# Mutational analysis of a minibinder against tRNA-dihydrouridine(20/20a) synthase

Target, tRNA-dihydrouridine(20/20a) synthase: MVFQQKQIPQGNRTGGKQPLDRRIAVAPMMGWTDRHDRYFLRLISPHALLYTVMLTSGALLHGDAARFLQFDPAEHPVALQLGGSDPQELAKAAKMGEAAGYDEINLNCGCPSDRVQRGAFGACMMKQPALVADCVAAMHEAVDVPVTVKTRIGVDEYDSYDFLCDFIGQISEKGGCDVFIIHARKAWLKGLNPKQNRTVPPLRWDIVHRLKQDFPHLTIILNGGIDNPDDVREQLQHSDGVMIGREAYQNPYFLATLEEGVFGTPAETLRSRHETIRALLPYIEDELSKGAQLYDITRHILGLFQGLPGAKKWRRILSEKAFLPSAGPEVVLEALSHVAEIGDEKRYA

Starting 88-residue minibinder: DDDEDLDEELYFLLQGMDLEELKEVLEQVIRKISEGDNDDISAESLRKIYEVILEEGENSDDDEKVMERIIDLIVFVVFWYADEDEND

Here is the predicted structure of the unmutated complex.
């Protein structure tokens, strides 16, 4: 007997084999969402859509692509985020990502960093909607998996709603993209001194809601400032999905608490925090046998016990001992011994 | 509400530094930790970790790996311990 997978109305492209559920996603975060972090998050959340760190087309075309593209099949559903501005190079990189097994290719049009700006990709691409449309169209032609865009509500002085609508419209119509992840904060590409960086433009969730209302045929995912379950539930009433950034790293068990309410996942099938660590130990042992260092993995798990008694001791033991020569799973078990299992309820702490 | 832009900007800023610049930044971070109240990680422990990273680099003669690990450590400490944050 064969069950047809129910078509998920959000974010599906006609050419895809597997519809992606986009209601909960974890943002691509440079330095943080590497393959170890994604494996760990998957032990917590069966359904969240995971994204790689941004990889440039240049790194994939001219560097060690196999290493950069490596991921564990358990990470599915998992998306590859690309940076770049050349349609042909991005198409080649997208094809490499599809061949590696990624479920989606995502183009970064949202990063405001000065270094990314000098490479002529990221948020500065918002000023060139026709070029972005060409890039998306080239990637879309090269692969069968969805090609999506992550962007902002504006860039520098280009912050009108009409500008945003024109940007989205060109990419959807000429590029063939029907899924947009919108960081609800405009980007500043100038004036990057530390003081200006700490005084950021306000979040404008209302603009993202308006965008969904005006483009009801597009899949619009809201990103920015989501750090509690009530906001997730609220934003799902006004958008097709929510992408969670910093909170998913600082308190990854947040993702487990969304499973029942968003996906209907039975609570008894979800891992407790302790069960998550025990499930991670074989992965740790396997990676260490292949030359990884314990810290490469454990730096990602510090937030698992956020809000629970013993969380500080958990973090301290891992932070201080995972760098030691020949550190192994015994360090993780020592840290775990300081957090009481009886208090590990499967809820947001 | 923490801003993901600041976290990414720090990462890219550090990637643009050479090894000596990264060492200076890490030492400043360690000093700031030693000055703080209610700090969950000691400056002494951070110095031990730093020494291990440097020792590994000398043994392998791989400055790029040392820089990568120093960047990771700085980002980690700034994210978890340098901000005023209520850790349980």

In the starting complex, the binder's acidic N-terminus meets target Arg152, Arg185 and Arg246, while aromatic residues of its first helix cover target Met30. Binder helices 3 and 4 and the loop preceding them face a second surface, which includes target Arg315, Ser319, Glu320 and Phe323. All structures here are computed, so every effect on binding is a prediction rather than a measurement. Mutations are always in the binder, and each design is compared with the best so far, called the working design.

## 1. D3Y and Y11R

Asp3, in the N-terminal loop, forms a salt bridge with target Arg185, and Tyr11 in helix 1 rests against target Met30 and Gly31. The design is inferior by the score and is set aside. The binder cannot be placed reliably, so lost charge pairing and lost aromatic packing are only possible explanations.

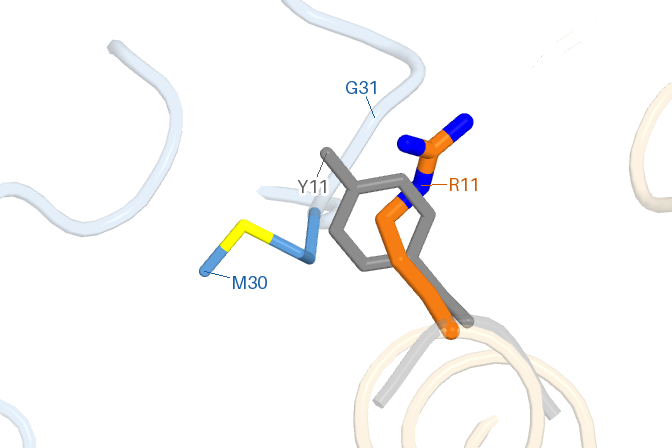
Y11R near target Met30 and Gly31, with the old side chain gray, the new one orange and target residues blue. Only one of the repeated predictions is pictured each time, with dashes for its possible hydrogen bonds; the text follows the consensus of the predictions, so the two can differ.

## 2. I41V and V75Q

Loop residue Ile41 contacts target Glu320, and Val75 in helix 4 contacts target Trp32. The modelled interaction gets stronger, and this becomes the working design. Val41 keeps its contact, while Gln75 has no stable partner. Binder Asp39 gains a salt bridge to target Lys312, and the binder's Ser42 backbone hydrogen-bonds to Glu320, suggesting a better-seated loop.

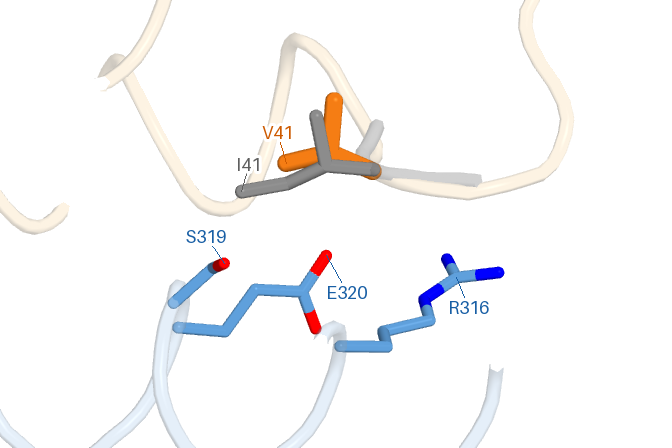
I41V beside target Arg316, Ser319 and Glu320.

## 3. G16Y and N87L

Gly16 in helix 1 grazes target Arg115, and Asn87 in the C-terminal tail makes no lasting contact. Predicted binding is essentially unchanged, and neither mutation is kept. Tyr16 and Leu87 engage the target no more than their predecessors, so the added bulk probably goes unused.

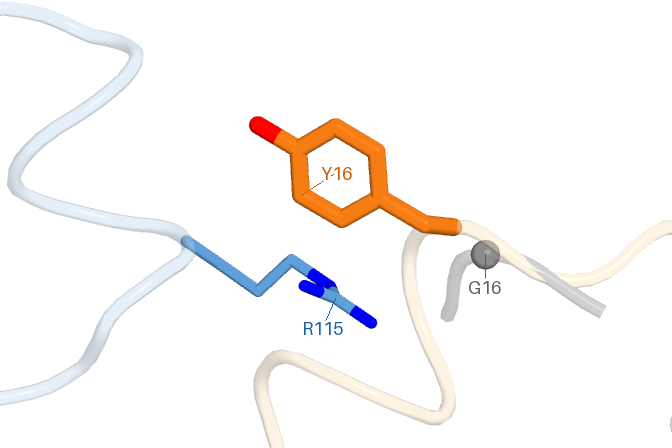
G16Y near target Arg115.

## 4. I49Y and D88R

Ile49 in helix 3 lies against target Glu320 and Phe323, while terminal Asp88 has no regular partner. The design is about level by the score and is not adopted. Tyr49 contacts target Tyr295 and Phe323, and Arg88 stays unengaged. Gains and losses elsewhere, including loss of the binder's Ser42 hydrogen bond, may cancel.

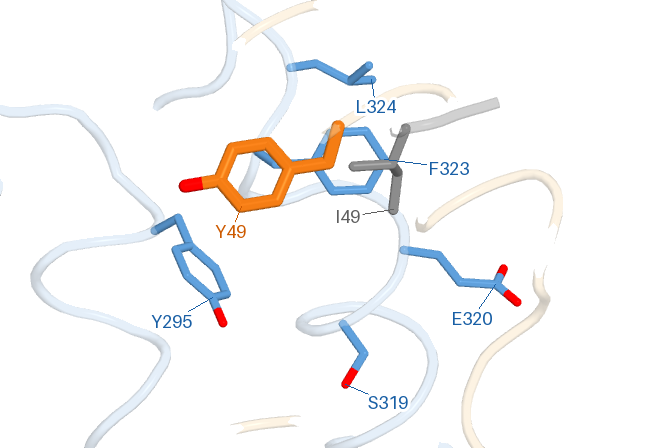
I49Y among target Tyr295, Glu320 and Phe323.

## 5. E56L and R69A

Glu56 in helix 3 brushes target Pro325, and Arg69 in helix 4 hydrogen-bonds to target Gln293. The pair is predicted to weaken binding and is dropped. Neither new residue holds a contact, and binder Asp39 loses its salt bridge. The missing polar interactions are a plausible cause.

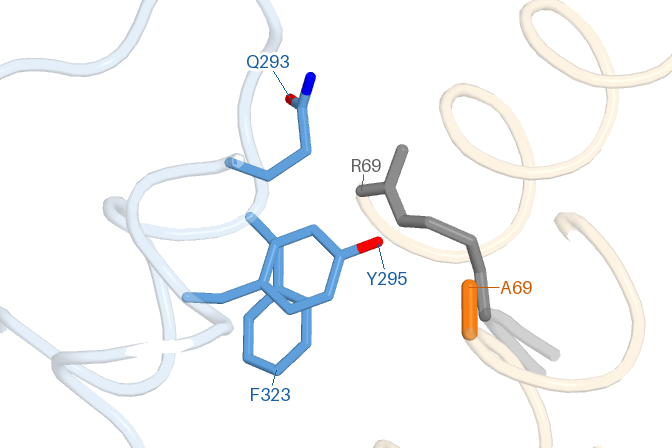
R69A near target Gln293, Tyr295 and Phe323.

## 6. S45A

Ser45 in helix 3 sits against target Glu320. This single mutation is superior by the score and is carried forward. Ala45 keeps the same contact, and binder Phe76 loses one with target Tyr295, so contacts do not explain the gain. Alanine's greater helix propensity may contribute.

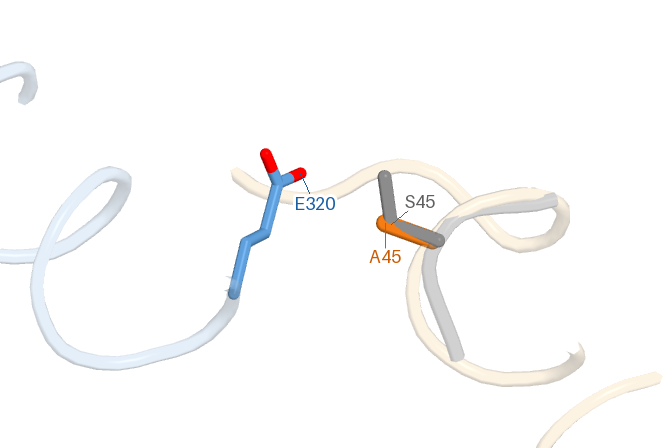
S45A beside target Glu320.

## 7. E86D

Glu86, in the tail, has no persistent target contact. Shortening it leaves the modelled interaction much the same, and the working design stands. Asp86 only skims target Gln306 and Arg315, probably too lightly to matter.

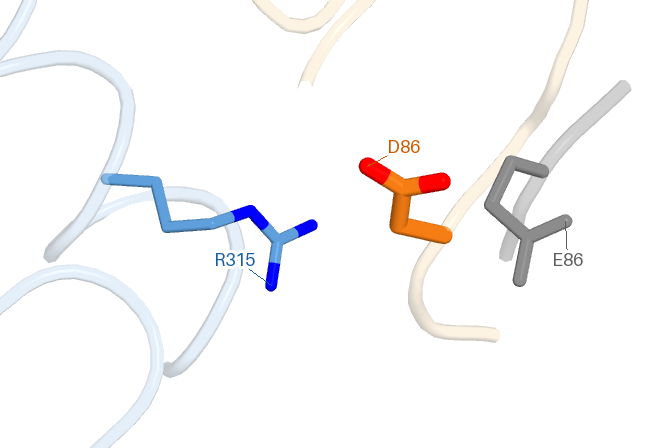
E86D near target Arg315.

## 8. D40Q and D72L

Loop residue Asp40 forms salt bridges with target Lys312 and Arg315. Asp72 in helix 4 touches target Tyr295 and lies close to target Asp296. The pair is predicted to strengthen binding and is retained. Gln40 still contacts Lys312 and hydrogen-bonds to Arg315, while Leu72 lies against target Arg299. Relief of repulsion from Asp296 may outweigh the lost salt bridges, although neither mutation is tested alone.

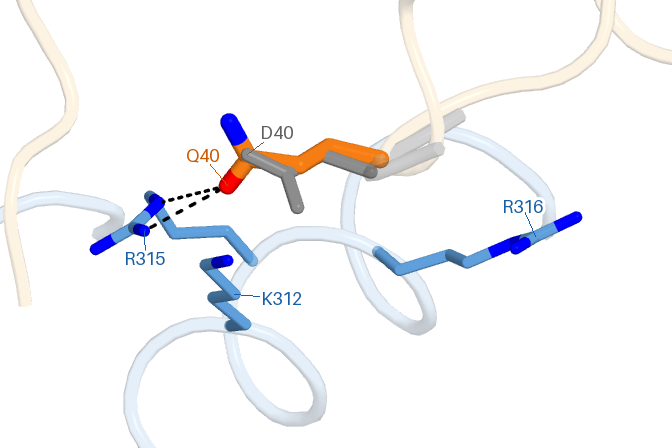
D40Q with target Lys312, Arg315 and Arg316.

## 9. F12A and K48R

Phe12 in helix 1 nestles among target Met30, Met54, Cys111, Ser113 and Val116, whereas Lys48 in helix 3 is unengaged. The modelled interaction gets much weaker, and both mutations are discarded. Ala12 only grazes Ser113, and Arg48 brushes target Leu324. Removing the ring from a largely hydrophobic patch is the likelier cause.

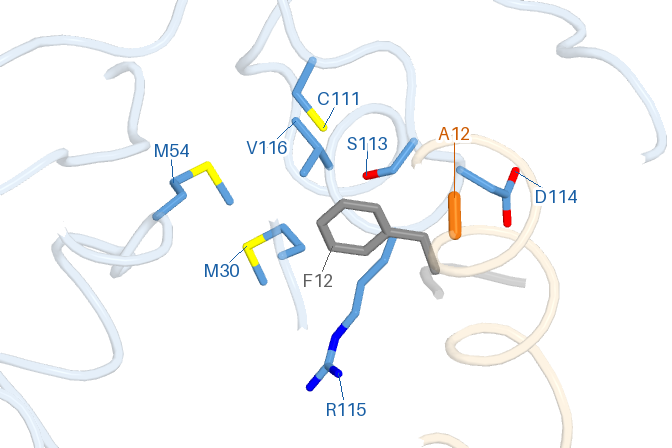
F12A among target Met30, Met54, Cys111, Ser113 and Val116.

## 10. D5Y and L10I

In helix 1, Asp5 pairs with target Arg152, and Leu10 lightly contacts target Pro194. The design is far inferior by the score and is not kept. Tyr5 reaches target Arg185, Leu192, Val200 and Pro201 and hydrogen-bonds to the target's Trp188 backbone, while Ile10 disengages. Binder Glu8 takes over the Arg152 salt bridge, but these new contacts apparently cannot replace the original arrangement.

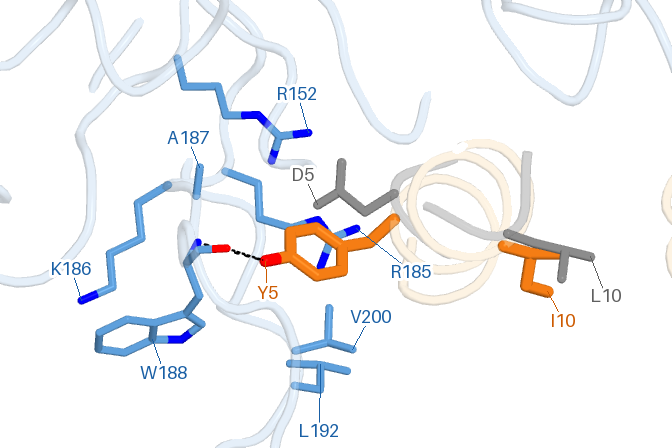
D5Y and L10I with target Arg152, Arg185, Trp188, Leu192 and Val200.

## 11. E4D and A45M

Glu4 in helix 1 contacts target Gly245 and hydrogen-bonds to the target's Arg246 backbone; Ala45 touches target Glu320. The mutations are predicted to weaken binding greatly and are rejected. Asp4 merely brushes target Asn223, and although Met45 keeps its contact, binder Val41 and Ser42 lose theirs with Glu320. Aspartate may be too short, and methionine may crowd the loop.

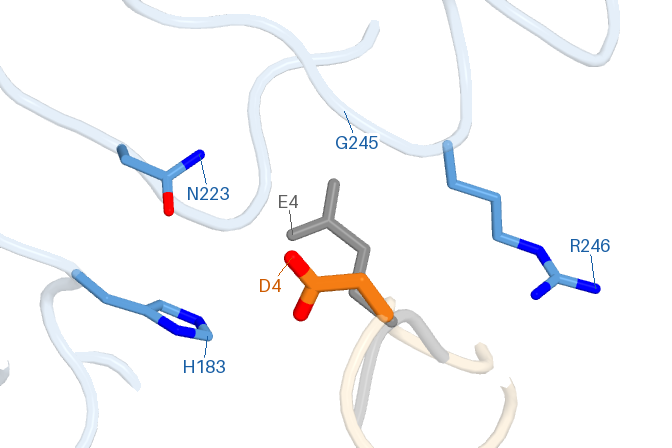
E4D near target His183, Asn223, Gly245 and Arg246.

## 12. A45Y and R69W

Ala45 adjoins target Glu320, and Arg69 now hydrogen-bonds to target Tyr295. By the score this design is far inferior, so the working design stays. No dependable model of the complex emerges, though two large aromatic groups may be hard to accommodate.

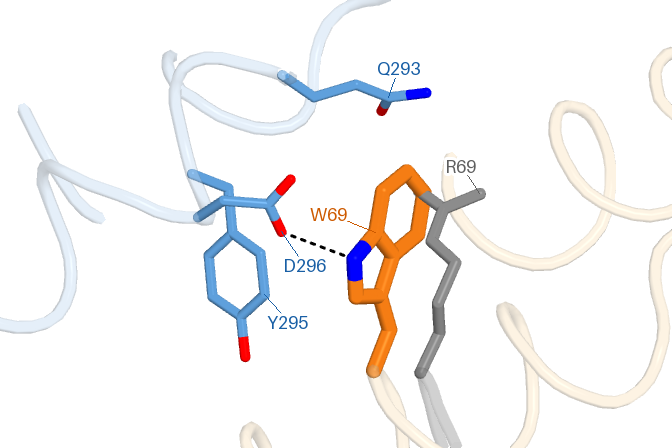
R69W near target Gln293, Tyr295 and Asp296.

## 13. L10I and L13I

Both helix 1 leucines touch target Pro194, Leu10 only faintly. The modelled interaction gets weaker, and the leucines are retained. Neither isoleucine maintains the contact, perhaps because branching near the backbone alters side-chain reach and suits a helix less well.

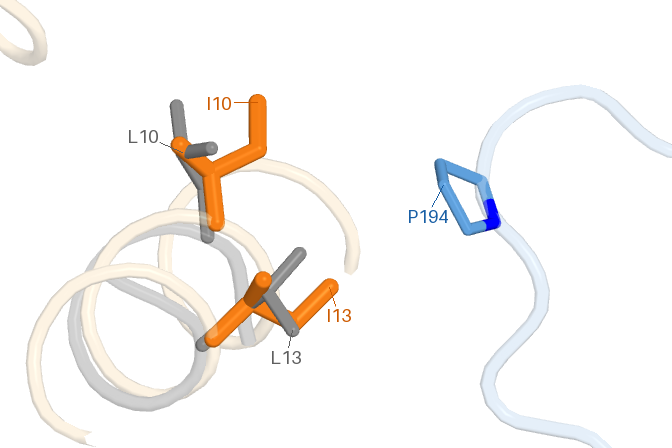
L10I and L13I near target Pro194.

## 14. Y81L

Tyr81 in helix 4 lies against target Ser319 and hydrogen-bonds to it. This mutation alone is predicted to weaken binding sharply and is dropped. Leu81 finds no stable partner, and binder Phe76 loses contact with target Arg299. The position probably needs tyrosine's reach, its hydroxyl group, or both.

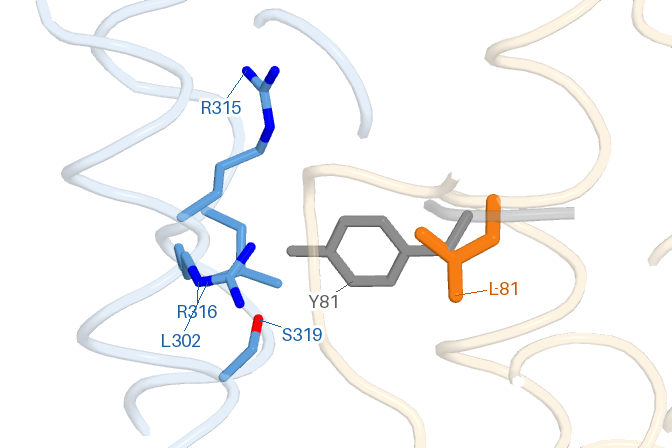
Y81L among target Leu302, Arg315, Arg316 and Ser319.

## 15. E4Q and D85L

Glu4 hydrogen-bonds to the backbone of target Arg246, while tail residue Asp85 is unengaged. The design is inferior by the score and is set aside. Gln4 makes only glancing contacts, without that bond, and Leu85 makes no lasting ones. Because glutamine preserves length, the result suggests that the carboxylate matters too.

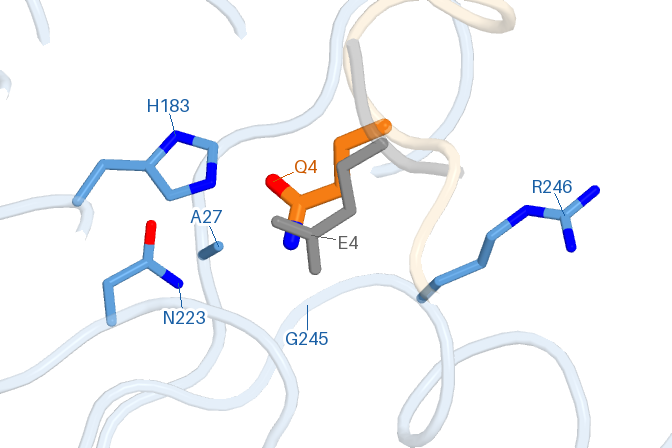
E4Q near target Ala27, His183, Asn223, Gly245 and Arg246.

## 16. D2M and E8Q

Asp2 in the N-terminal loop grazes target Arg185, and Glu8 in helix 1 skims target Met30, Cys111 and Pro112. The modelled interaction gets stronger, and both mutations enter the working design. Met2 rests on target Arg246, while Gln8 contacts target Met29 and Met30 and hydrogen-bonds to the latter's backbone. Binder Asp1 and Asp3 gain hydrogen bonds to target Arg185 and His183, respectively. A neutral amide, able to donate hydrogen bonds, plausibly suits this methionine-rich surface better than an acid.

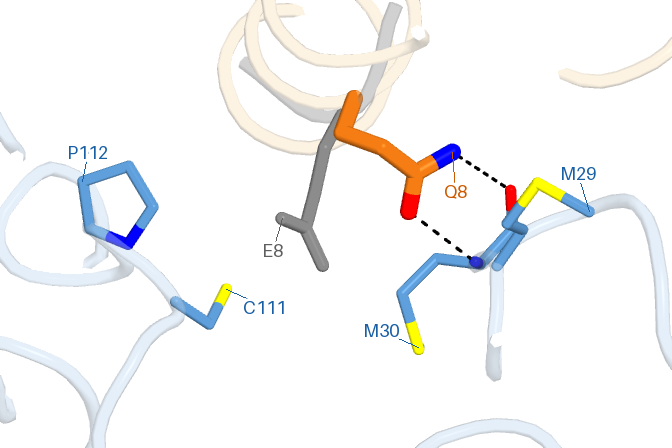
E8Q with target Met29, Met30, Cys111 and Pro112.

## 17. D7E and L72M

Asp7 in helix 1 touches target Trp32 and pairs with target Arg246. Leu72 contacts target Arg299 and hydrogen-bonds through its backbone to target Tyr295. The pair is predicted to weaken binding substantially and is discarded. Glu7 keeps the salt bridge but leaves Trp32, and Met72 touches both partners without the hydrogen bond. Binder Asp1 and Asp3 lose their new hydrogen bonds, hinting at a displaced N-terminus.

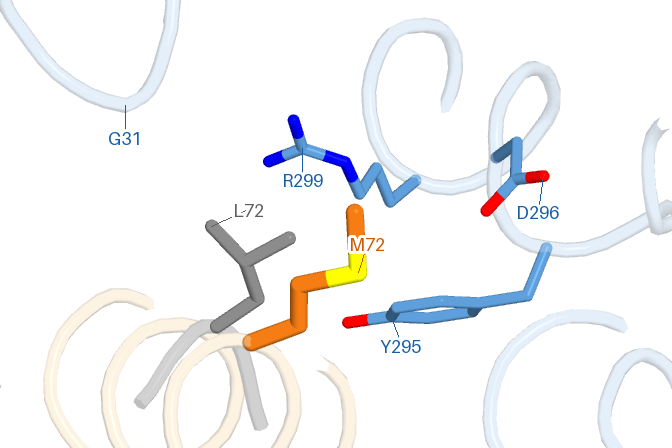
L72M near target Gly31, Tyr295, Asp296 and Arg299.

## The final design and what the target favors

Design 16 is the best overall, carrying D2M, E8Q, D40Q, I41V, S45A, D72L and V75Q. It is far superior to the start by the score, and its interface is predicted with confidence.

Final sequence: DMDEDLDQELYFLLQGMDLEELKEVLEQVIRKISEGDNDQVSAEALRKIYEVILEEGENSDDDEKVMERIILLIQFVVFWYADEDEND

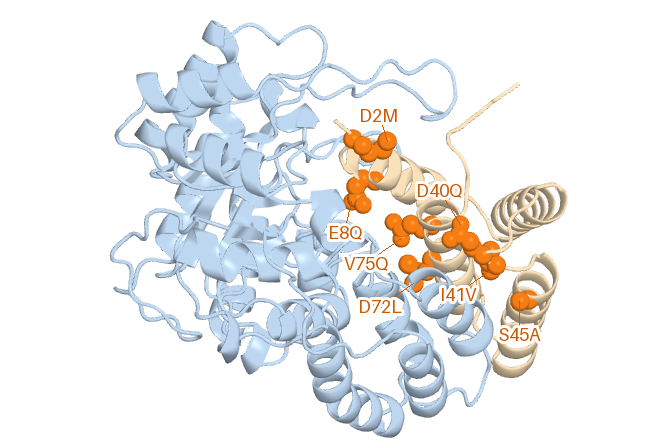
The final complex, with the target pale blue, the binder pale orange and side chains that differ from the start as orange spheres.

The predictions favor a binder with precisely placed acids: Asp3, Asp5 and Asp7 against the target's arginines, and Glu4 reaching the target's Arg246 backbone. Around target Met30 they favor neutral Gln8 and aromatic Tyr11 and Phe12. In binder helix 4, Tyr81 has direct support from a single mutation, while Phe76, Phe79 and Trp80 make broad contacts but are untested. Small Ala45 suits the surface at target Glu320, and uncharged Leu72 appears to suit the neighborhood of target Asp296.

The predictions argue against resizing or neutralizing those acids, removing the rings at binder positions 11, 12 and 81, enlarging position 45, or replacing Arg69, although most of this evidence comes from paired mutations. Changes to the C-terminal tail bring no predicted benefit.